# Side-chain substitutions in a minibinder against archaeal histone A1

A tyrosine on a helix of archaeal histone A1 (H4 family) marked the target site, offering a binder both an aromatic face and a hydroxyl group. Aliphatic side chains lay beside it, with charged residues elsewhere along the site.

Target sequence: MTEISKAPISRLLSEAGGERISAEAVDEMVKYTEDYVLKIGREASKLCAHAGRKTIKAEDIKLAVERLNL

Starting binder, 84 residues: SAKDVLAVAQEIAIFTALKRAARNATSSGDAEDLRDLLRSRFSGQRSKLEAKGLRKLIEALEEAFDETLNDINEAVDELKRAEQ

Computed backbone of the complex, before any changes:
């Protein structure tokens, strides 16, 4: 299930690629972006668990992003 | 440039991670902290894009931000109602 809207992705590809963007290119960029969501989620979960918590907080995501150099 | 496109895509991924965390938050304070981080990330990236005049990338970022902000605001409101 995709939680990332295609409209912003289509705008991104328009800036990079010009006038015509295929549905396949949009789908590939969505998958690429979802890969980063998974990386952030995994790192934030490790930080949360190390703190003895069950629920990810803003500080976990902030640190995860910093560790992934985003 | 390709570097700027990737930066925006990565920011959209961060927004998505914030949205997921807000859905699972157990207090309105935690959800509000996630909203604050969303706003801070958006402001920082938007400023970089604006300095370069990258209008289409700003529009993409704003669209993702607005959608994410609406979702987090709903989570905050739901938690506050439960906390009455």
């Amino acid at each position: 299930m995709t939680e990332i809207s295609k409209a912003p992705i289509s705008r991104l590809l328009s800036e990079a690629g010009g006038e015509r963007i295929s549905a396949e290119a949009v789908d590939e960029m969505v998958k690429y972006t979802e890969d980063y969501v998974l990386k952030i989620g995994r790192e934030a979960s490790k930080l949360c668990a190390h703190a003895g918590r069950k629920t990810i907080k803003a500080e976990d995501i902030k640190l995860a992003v910093e560790r992934l150099n985003l | 440039s390709a570097k700027d496109v990737l930066a925006v895509a990565q920011e959209i991924a961060i927004f998505t991670a914030l949205k997921r965390a807000a859905r699972n938050a157990t207090s309105s304070g935690d959800a509000e902290d996630l909203r604050d981080l969303l706003r801070s990330r958006f402001s920082g990236q938007r400023s970089k894009l604006e300095a370069k005049g990258l209008r289409k990338l700003i529009e993409a970022l704003e669209e993702a931000f607005d959608e994410t902000l609406n979702d987090i605001n709903e989570a905050v409101d739901e938690l506050k109602r439960a906390e009455q």

No binding measurements entered this work, and every structure and outcome was computed.

In the starting model, binder helix 1 ran across that tyrosine, Y36, and target V37, I40 and I61. Helix 2 met target K57, A58, I61 and K62, while helix 3 covered target P8, R11, L12 and E15. Each candidate was built from, and compared with, the best design so far, termed the incumbent.

## D33→I

The first candidate placed isoleucine at binder D33, a helix 2 residue that only grazed target A58. With this substitution, the binder was predicted to bind far less strongly. I33 rested against A58, but binder L37 lost its contacts with target A58 and I61, suggesting that the branched side chain disturbed existing packing. D33 was kept.

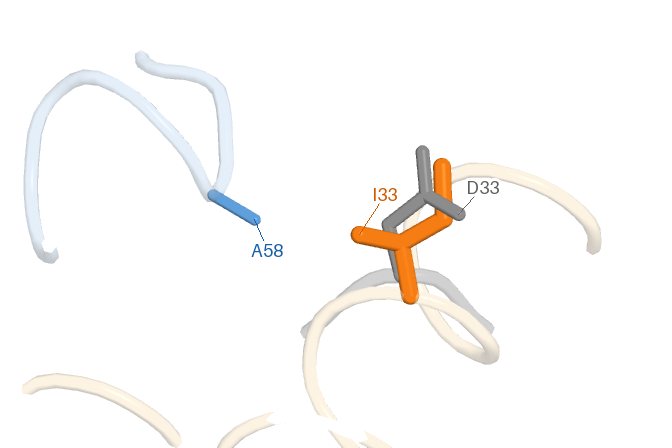
D33→I beside target A58, with the old side chain in gray, the new one in orange and target residues in blue. These views use one predicted model apiece and draw its polar contacts as dashes; the text goes by what most predictions agree on, which may be fewer bonds.

## D30→L

Binder D30, also on helix 2, lay against target K57 and was replaced by leucine. The prediction made this a losing substitution by a wide margin. The candidate could not be placed reliably on the target, so its contacts offered no explanation, although removing an acid beside a lysine may have cost a useful attraction. The starting design remained the incumbent.

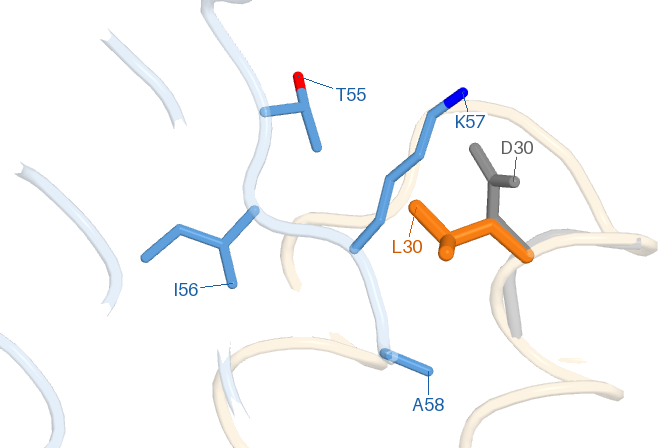
D30→L laid onto the earlier design's pose, with target T55, I56, K57 and A58.

## L6→V/A17→V

Two valines entered binder helix 1, where L6 had touched target Y32 and A17 had touched target I40. Relative to the incumbent, the pair made the predicted interaction stronger, and both were carried forward. V6 still met Y32, while V17 reached target V37, I40 and I61; binder I14 lost contact with target L70. Fuller occupation of that hydrophobic patch was a plausible reason, but neither substitution was tested alone.

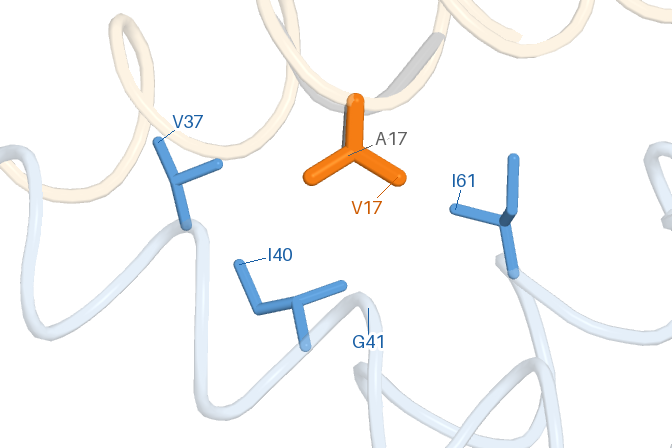
A17→V among target V37, I40, G41 and I61.

## V17→F

Binder V17, now seated against target V37, I40 and I61, was exchanged for phenylalanine. The computed change in binding was a large decrease, and valine stayed. F17 contacted target I40, G41 and I61, and the binder shifted, its Q10 trading a hydrogen bond to target Y36 for one to Y32. The ring probably could not fit without displacing helix 1.

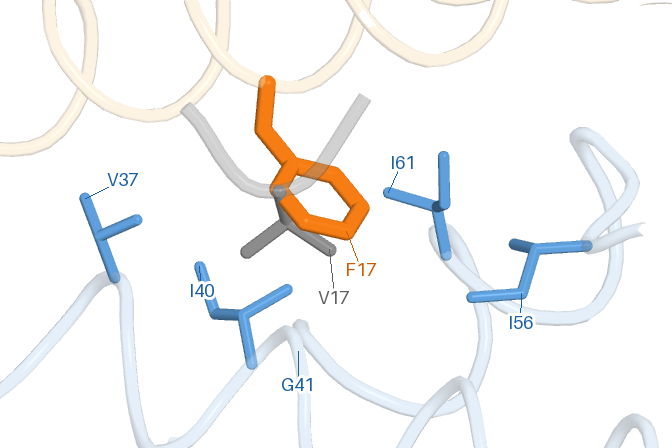
V17→F with target V37, I40, G41, I56 and I61.

## V17→S/R41→I

This candidate put serine at binder V17, facing the same hydrophobic patch, and isoleucine at R41 on helix 2, which had hydrogen-bonded to the backbone of target L70. Applied to the incumbent, the pair was predicted to be highly detrimental to binding and was dropped. No dependable pose emerged. Lost nonpolar packing, the missing hydrogen bond or both could have been responsible.

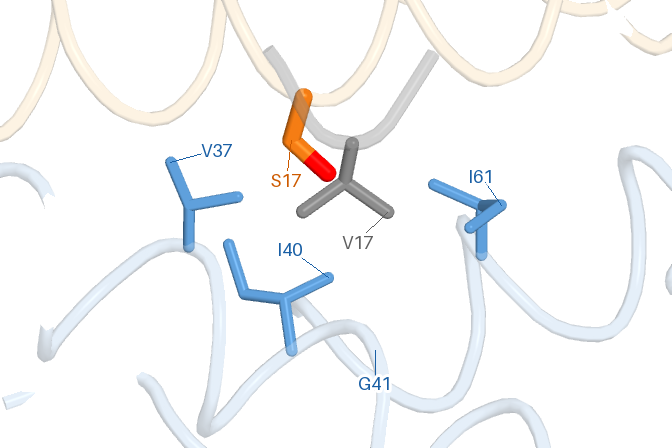
V17→S with target V37, I40, G41 and I61.

## V6→L/R20→I

Binder V6, against target Y32, was returned to leucine, while R20 on helix 1, hydrogen-bonded to the backbone of target M1, became isoleucine. Together the substitutions left predicted affinity essentially unaltered, and neither was retained. L6 kept the Y32 contact, I20 leaned on target E3, and binder K19 formed a salt bridge with E3, which may have offset the loss of arginine.

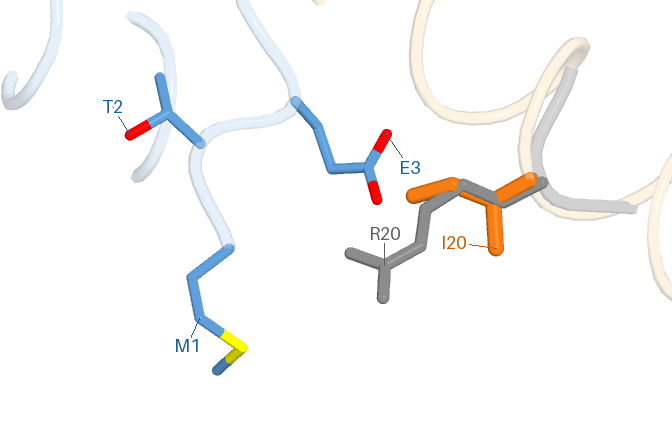
R20→I near target M1, T2 and E3.

## A64→F/E67→H

On binder helix 3, A64, which contacted target P8, became phenylalanine, and E67, which brushed target S5, became histidine. So edited, the binder was expected to bind about as strongly, and the incumbent stood. F64 spread over target I4, P8 and I9, H67 found no lasting partner, and binder E59 lost its salt bridge to target R11. Gains and losses may have cancelled.

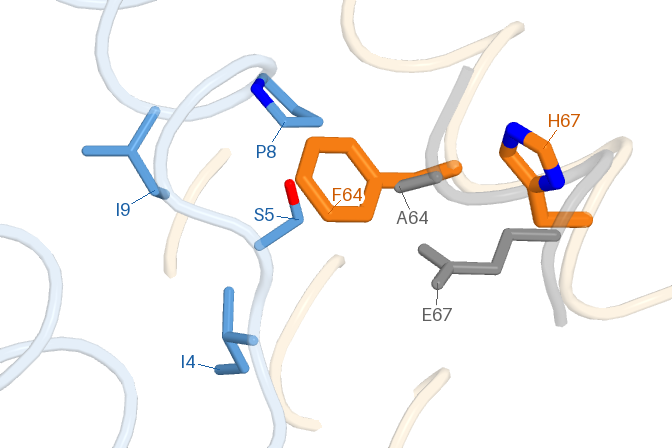
A64→F/E67→H with target I4, S5, P8 and I9.

## V17→W/E63→K

Tryptophan replaced binder V17 against target V37, I40 and I61. Lysine replaced E63 on helix 3, which had touched target A7 and P8 and formed a salt bridge with R11. The pair lost to the incumbent on predicted binding.

W17 hydrogen-bonded to the backbone of target V37 but left I61, the pose moved, and binder Q10 lost its hydrogen bond to target Y36. K63 lay on target L12, without the salt bridge. Both crowding and charge reversal could have contributed, although the penalty was milder than with phenylalanine alone, so size was probably not the only factor.

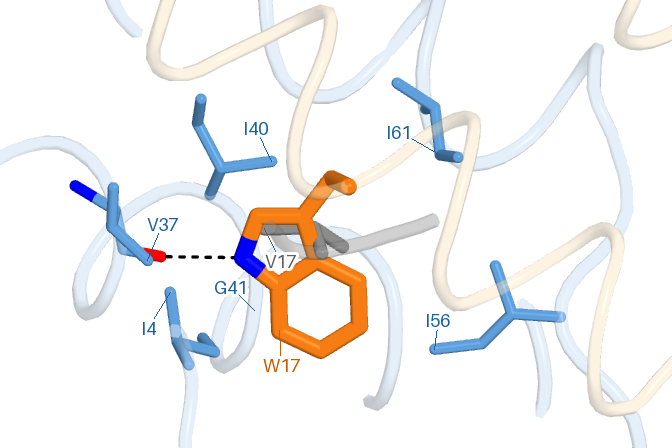
V17→W with target I4, V37, I40, G41, I56 and I61.

## N24→M/A60→R

Binder N24 on helix 1, in marginal contact with target T55, became methionine, and A60 on helix 3, set against target P8, R11 and L12, became arginine. Relative to the incumbent, the modelled interaction was weaker, and the pair was discarded. M24 remained marginal. R60 formed a salt bridge with target E15 but came close to the like-charged R11, which lost its bridge to binder E59. Repulsion may have contributed, though the two substitutions were not separated.

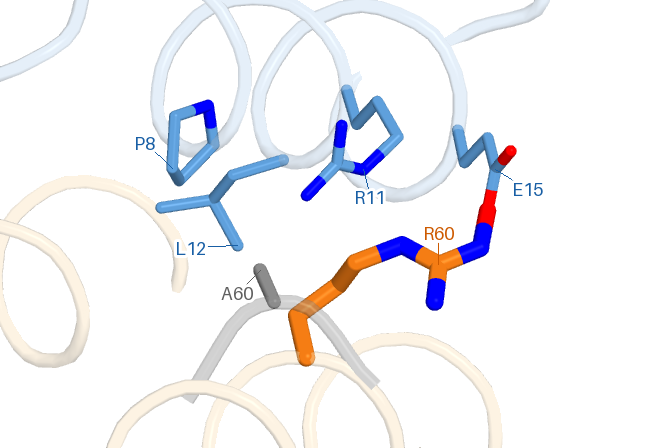
A60→R with target P8, R11, L12 and E15.

## L57→A

Binder L57 on helix 3, which rested on target L12 and E15, was shortened to alanine. The computed change in binding was a large increase, and this candidate became the incumbent.

A57 kept contact with E15 and hydrogen-bonded to it through the binder backbone. Binder L54, K56 and T16 gained contacts with target E15, S14 and I4, respectively, although the salt bridge from binder E59 to target R11 was lost. The smaller side chain probably let helix 3 and the preceding loop settle closer to the target.

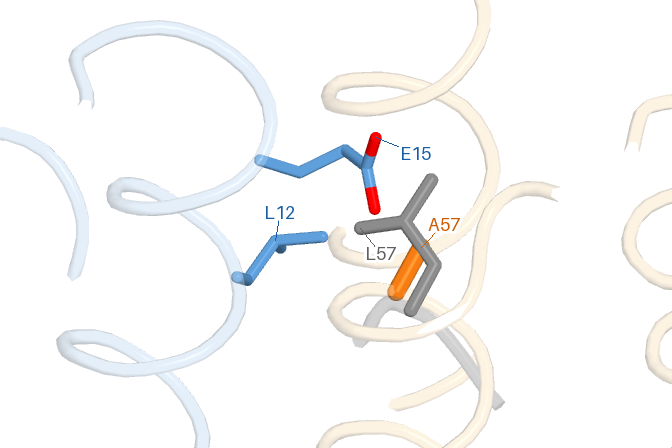
L57→A beside target L12 and E15.

## E67→N

In the new incumbent, binder E67 hydrogen-bonded to target S5. Asparagine at this position was predicted to be neutral for binding and was not adopted. The shorter N67 made no persistent contact with the target, which suggested that the hydrogen bond had contributed little, as is common where water can take a partner's place.

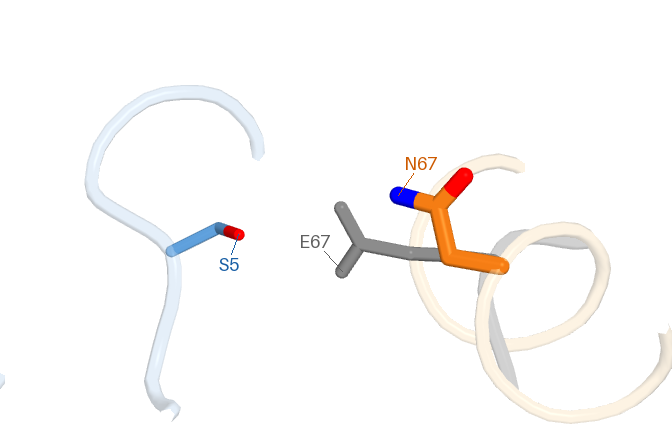
E67→N near target S5.

## V5→Y

Binder V5, early in helix 1, touched target L12 and was replaced by tyrosine. The substitution decreased predicted affinity, so V5 was kept. Y5 extended over target L12, E15 and A16, while binder A57 ceased to pack against E15. The ring may have intruded on the close approach of helix 3, outweighing a restored salt bridge between binder E59 and target R11.

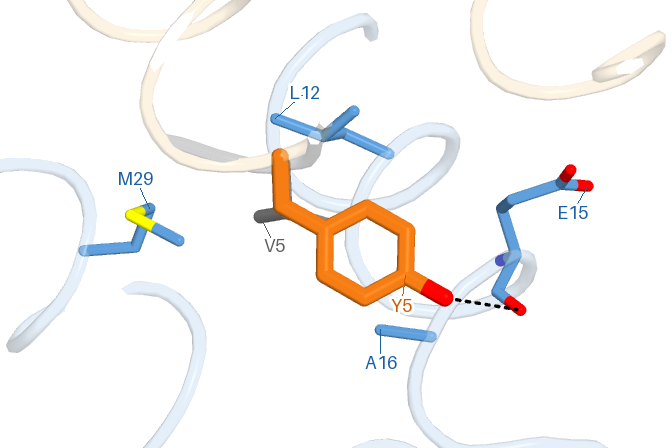
V5→Y with target L12, E15, A16 and M29.

## Q10→K

Binder Q10 on helix 1 hydrogen-bonded to target Y36 and lay along Y36 and L70. With lysine there, the binder was expected to bind about as strongly, and the incumbent was unchanged. K10 preserved both packing contacts without the hydrogen bond, implying that the aliphatic stem mattered more than the polar tip.

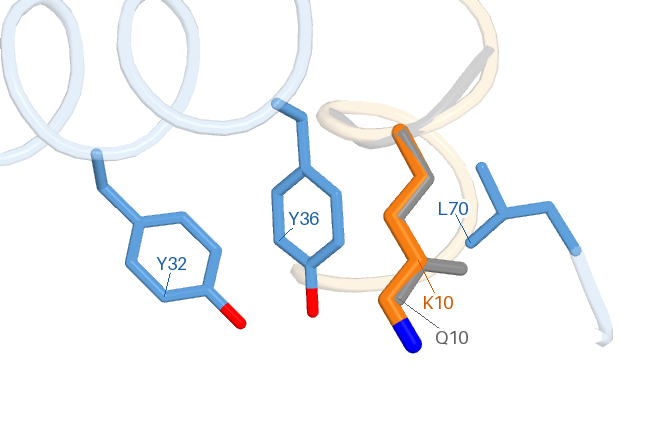
Q10→K with target Y32, Y36 and L70.

## R20→M

Methionine replaced binder R20, which in this incumbent contacted target M1 and E3 and formed a salt bridge with E3. The prediction amounted to a draw for binding, and R20 stayed. M20 only skimmed target E3 and V37, but binder T16 and K19 picked up contacts with E3, possibly in compensation.

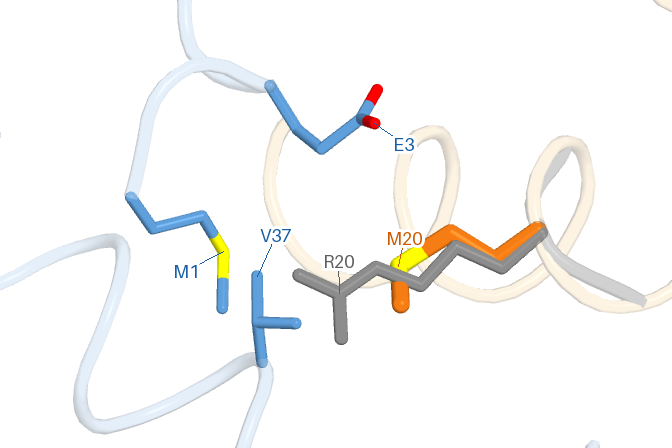
R20→M near target M1, E3 and V37.

## R20→Q

The same binder arginine, paired with target E3, was next changed to glutamine. Relative to the incumbent, the modelled interaction was neither stronger nor weaker, and the substitution was set aside. Q20 made only glancing contact with target M1, E3 and V37. With no new contacts elsewhere, the salt bridge appeared dispensable.

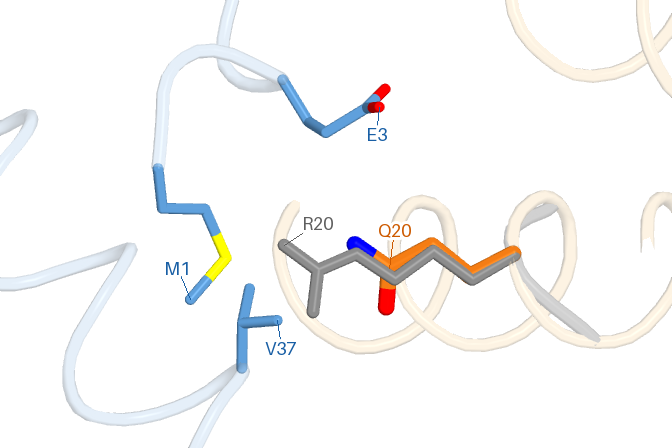
R20→Q near target M1, E3 and V37.

## A13→M

Binder A13, in the middle of helix 1, sat against target Y36 and V37. Methionine there was predicted to be strongly detrimental to binding and was rejected. M13 reached target I4, T33 and V37, while binder I12 lost T33, binder T16 lost I4, and binder Q10 lost its hydrogen bond to Y36. The longer chain apparently displaced its neighbors where a methyl group had allowed a close fit.

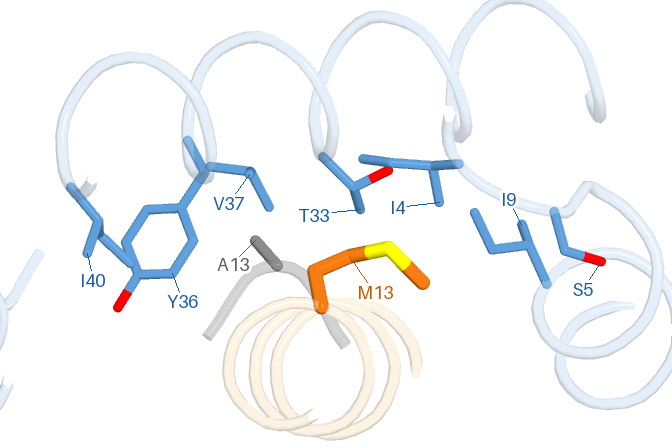
A13→M with surrounding target residues, including I4, T33, Y36 and V37.

## V6→I

Binder V6, resting on target Y32, was lengthened to isoleucine. The substitution did not appreciably alter predicted affinity, and valine was retained. I6 met Y32 as valine and leucine had, suggesting that any of these aliphatic side chains could serve against the ring.

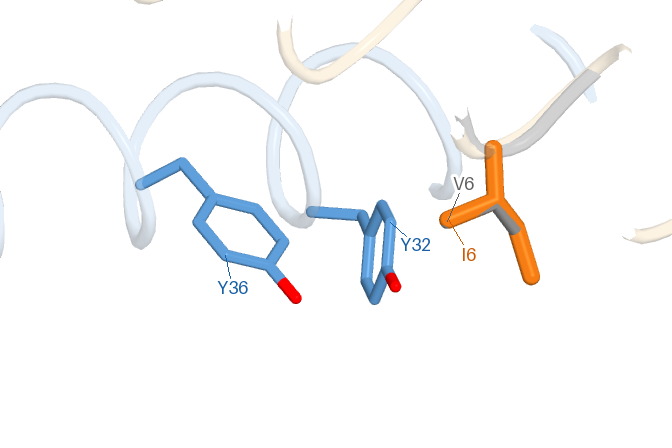
V6→I beside target Y32 and Y36.

## R20→K

Lysine replaced binder R20, conserving the positive charge beside target M1 and E3. The resulting binder was predicted to bind about as strongly as the incumbent, which remained in place. K20 scarcely reached target E3 and V37 and formed no salt bridge, again pointing to a permissive position.

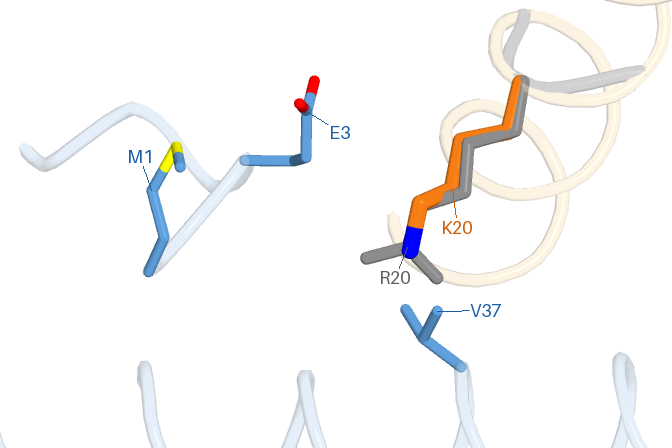
R20→K near target M1, E3 and V37.

## Q10→K/R20→I

This candidate combined lysine at binder Q10, the partner of target Y36 and L70, with isoleucine at R20, the partner of target M1 and E3. The pair counted as neutral for predicted binding and was not carried forward. K10 packed against Y36 and L70, and I20 against E3. Binder K19 gained a salt bridge to E3 and a hydrogen bond to its backbone, perhaps standing in for the arginine.

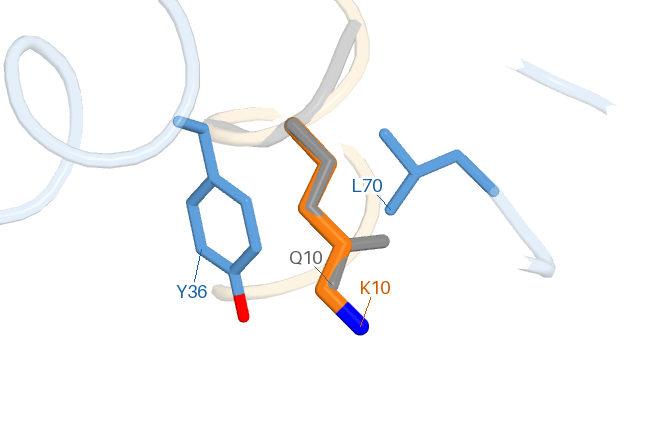
Q10→K beside target Y36 and L70.

## L6→V/A17→V/L57→A

The best design overall was the incumbent established by L57→A, which also carried L6→V/A17→V. It was predicted to bind far better than the starting design, and its interface was modelled with confidence.

Final sequence: SAKDVVAVAQEIAIFTVLKRAARNATSSGDAEDLRDLLRSRFSGQRSKLEAKGLRKAIEALEEAFDETLNDINEAVDELKRAEQ

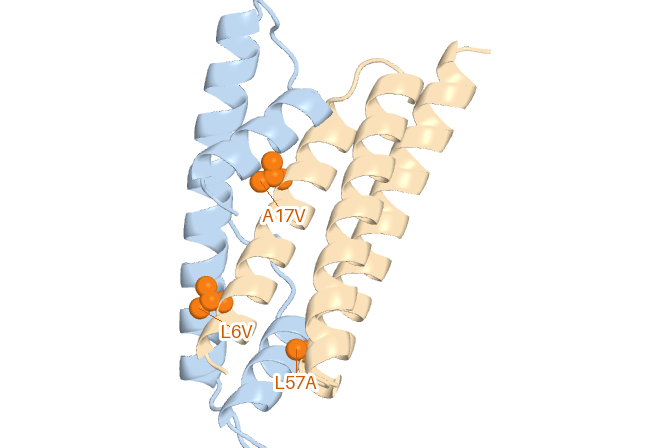
The whole final complex, with the target in pale blue, the binder in pale orange and side chains that differ from the start as orange spheres.

## What the predictions favored

The predictions favored a closely fitted hydrophobic face on binder helix 1, with alanine at position 13 against target Y36 and V37, and valine at 17 against target V37, I40 and I61. On helix 3 they favored alanine at 57, apparently because it let the backbone approach target E15. The best design also kept a small A60 and an acidic E63 beside target R11. On helix 2 it kept D30 beside target K57, and L37 against target A58 and I61.

Other binder positions were more tolerant. Position 6 accepted several aliphatic residues, 10 accepted glutamine or lysine, 20 accepted charged, polar and nonpolar side chains, and 67 did not need its hydrogen bond.

The predictions disfavored methionine at binder position 13, aromatic rings at 5 and 17, and the hydrophobic replacements tried at D30 and D33. Serine at 17, isoleucine at 41 and positive charge at 60 or 63 also appeared unfavorable, but were tested only in pairs. Overall, the models favored side chains that fitted the available space and left their neighbors' contacts intact.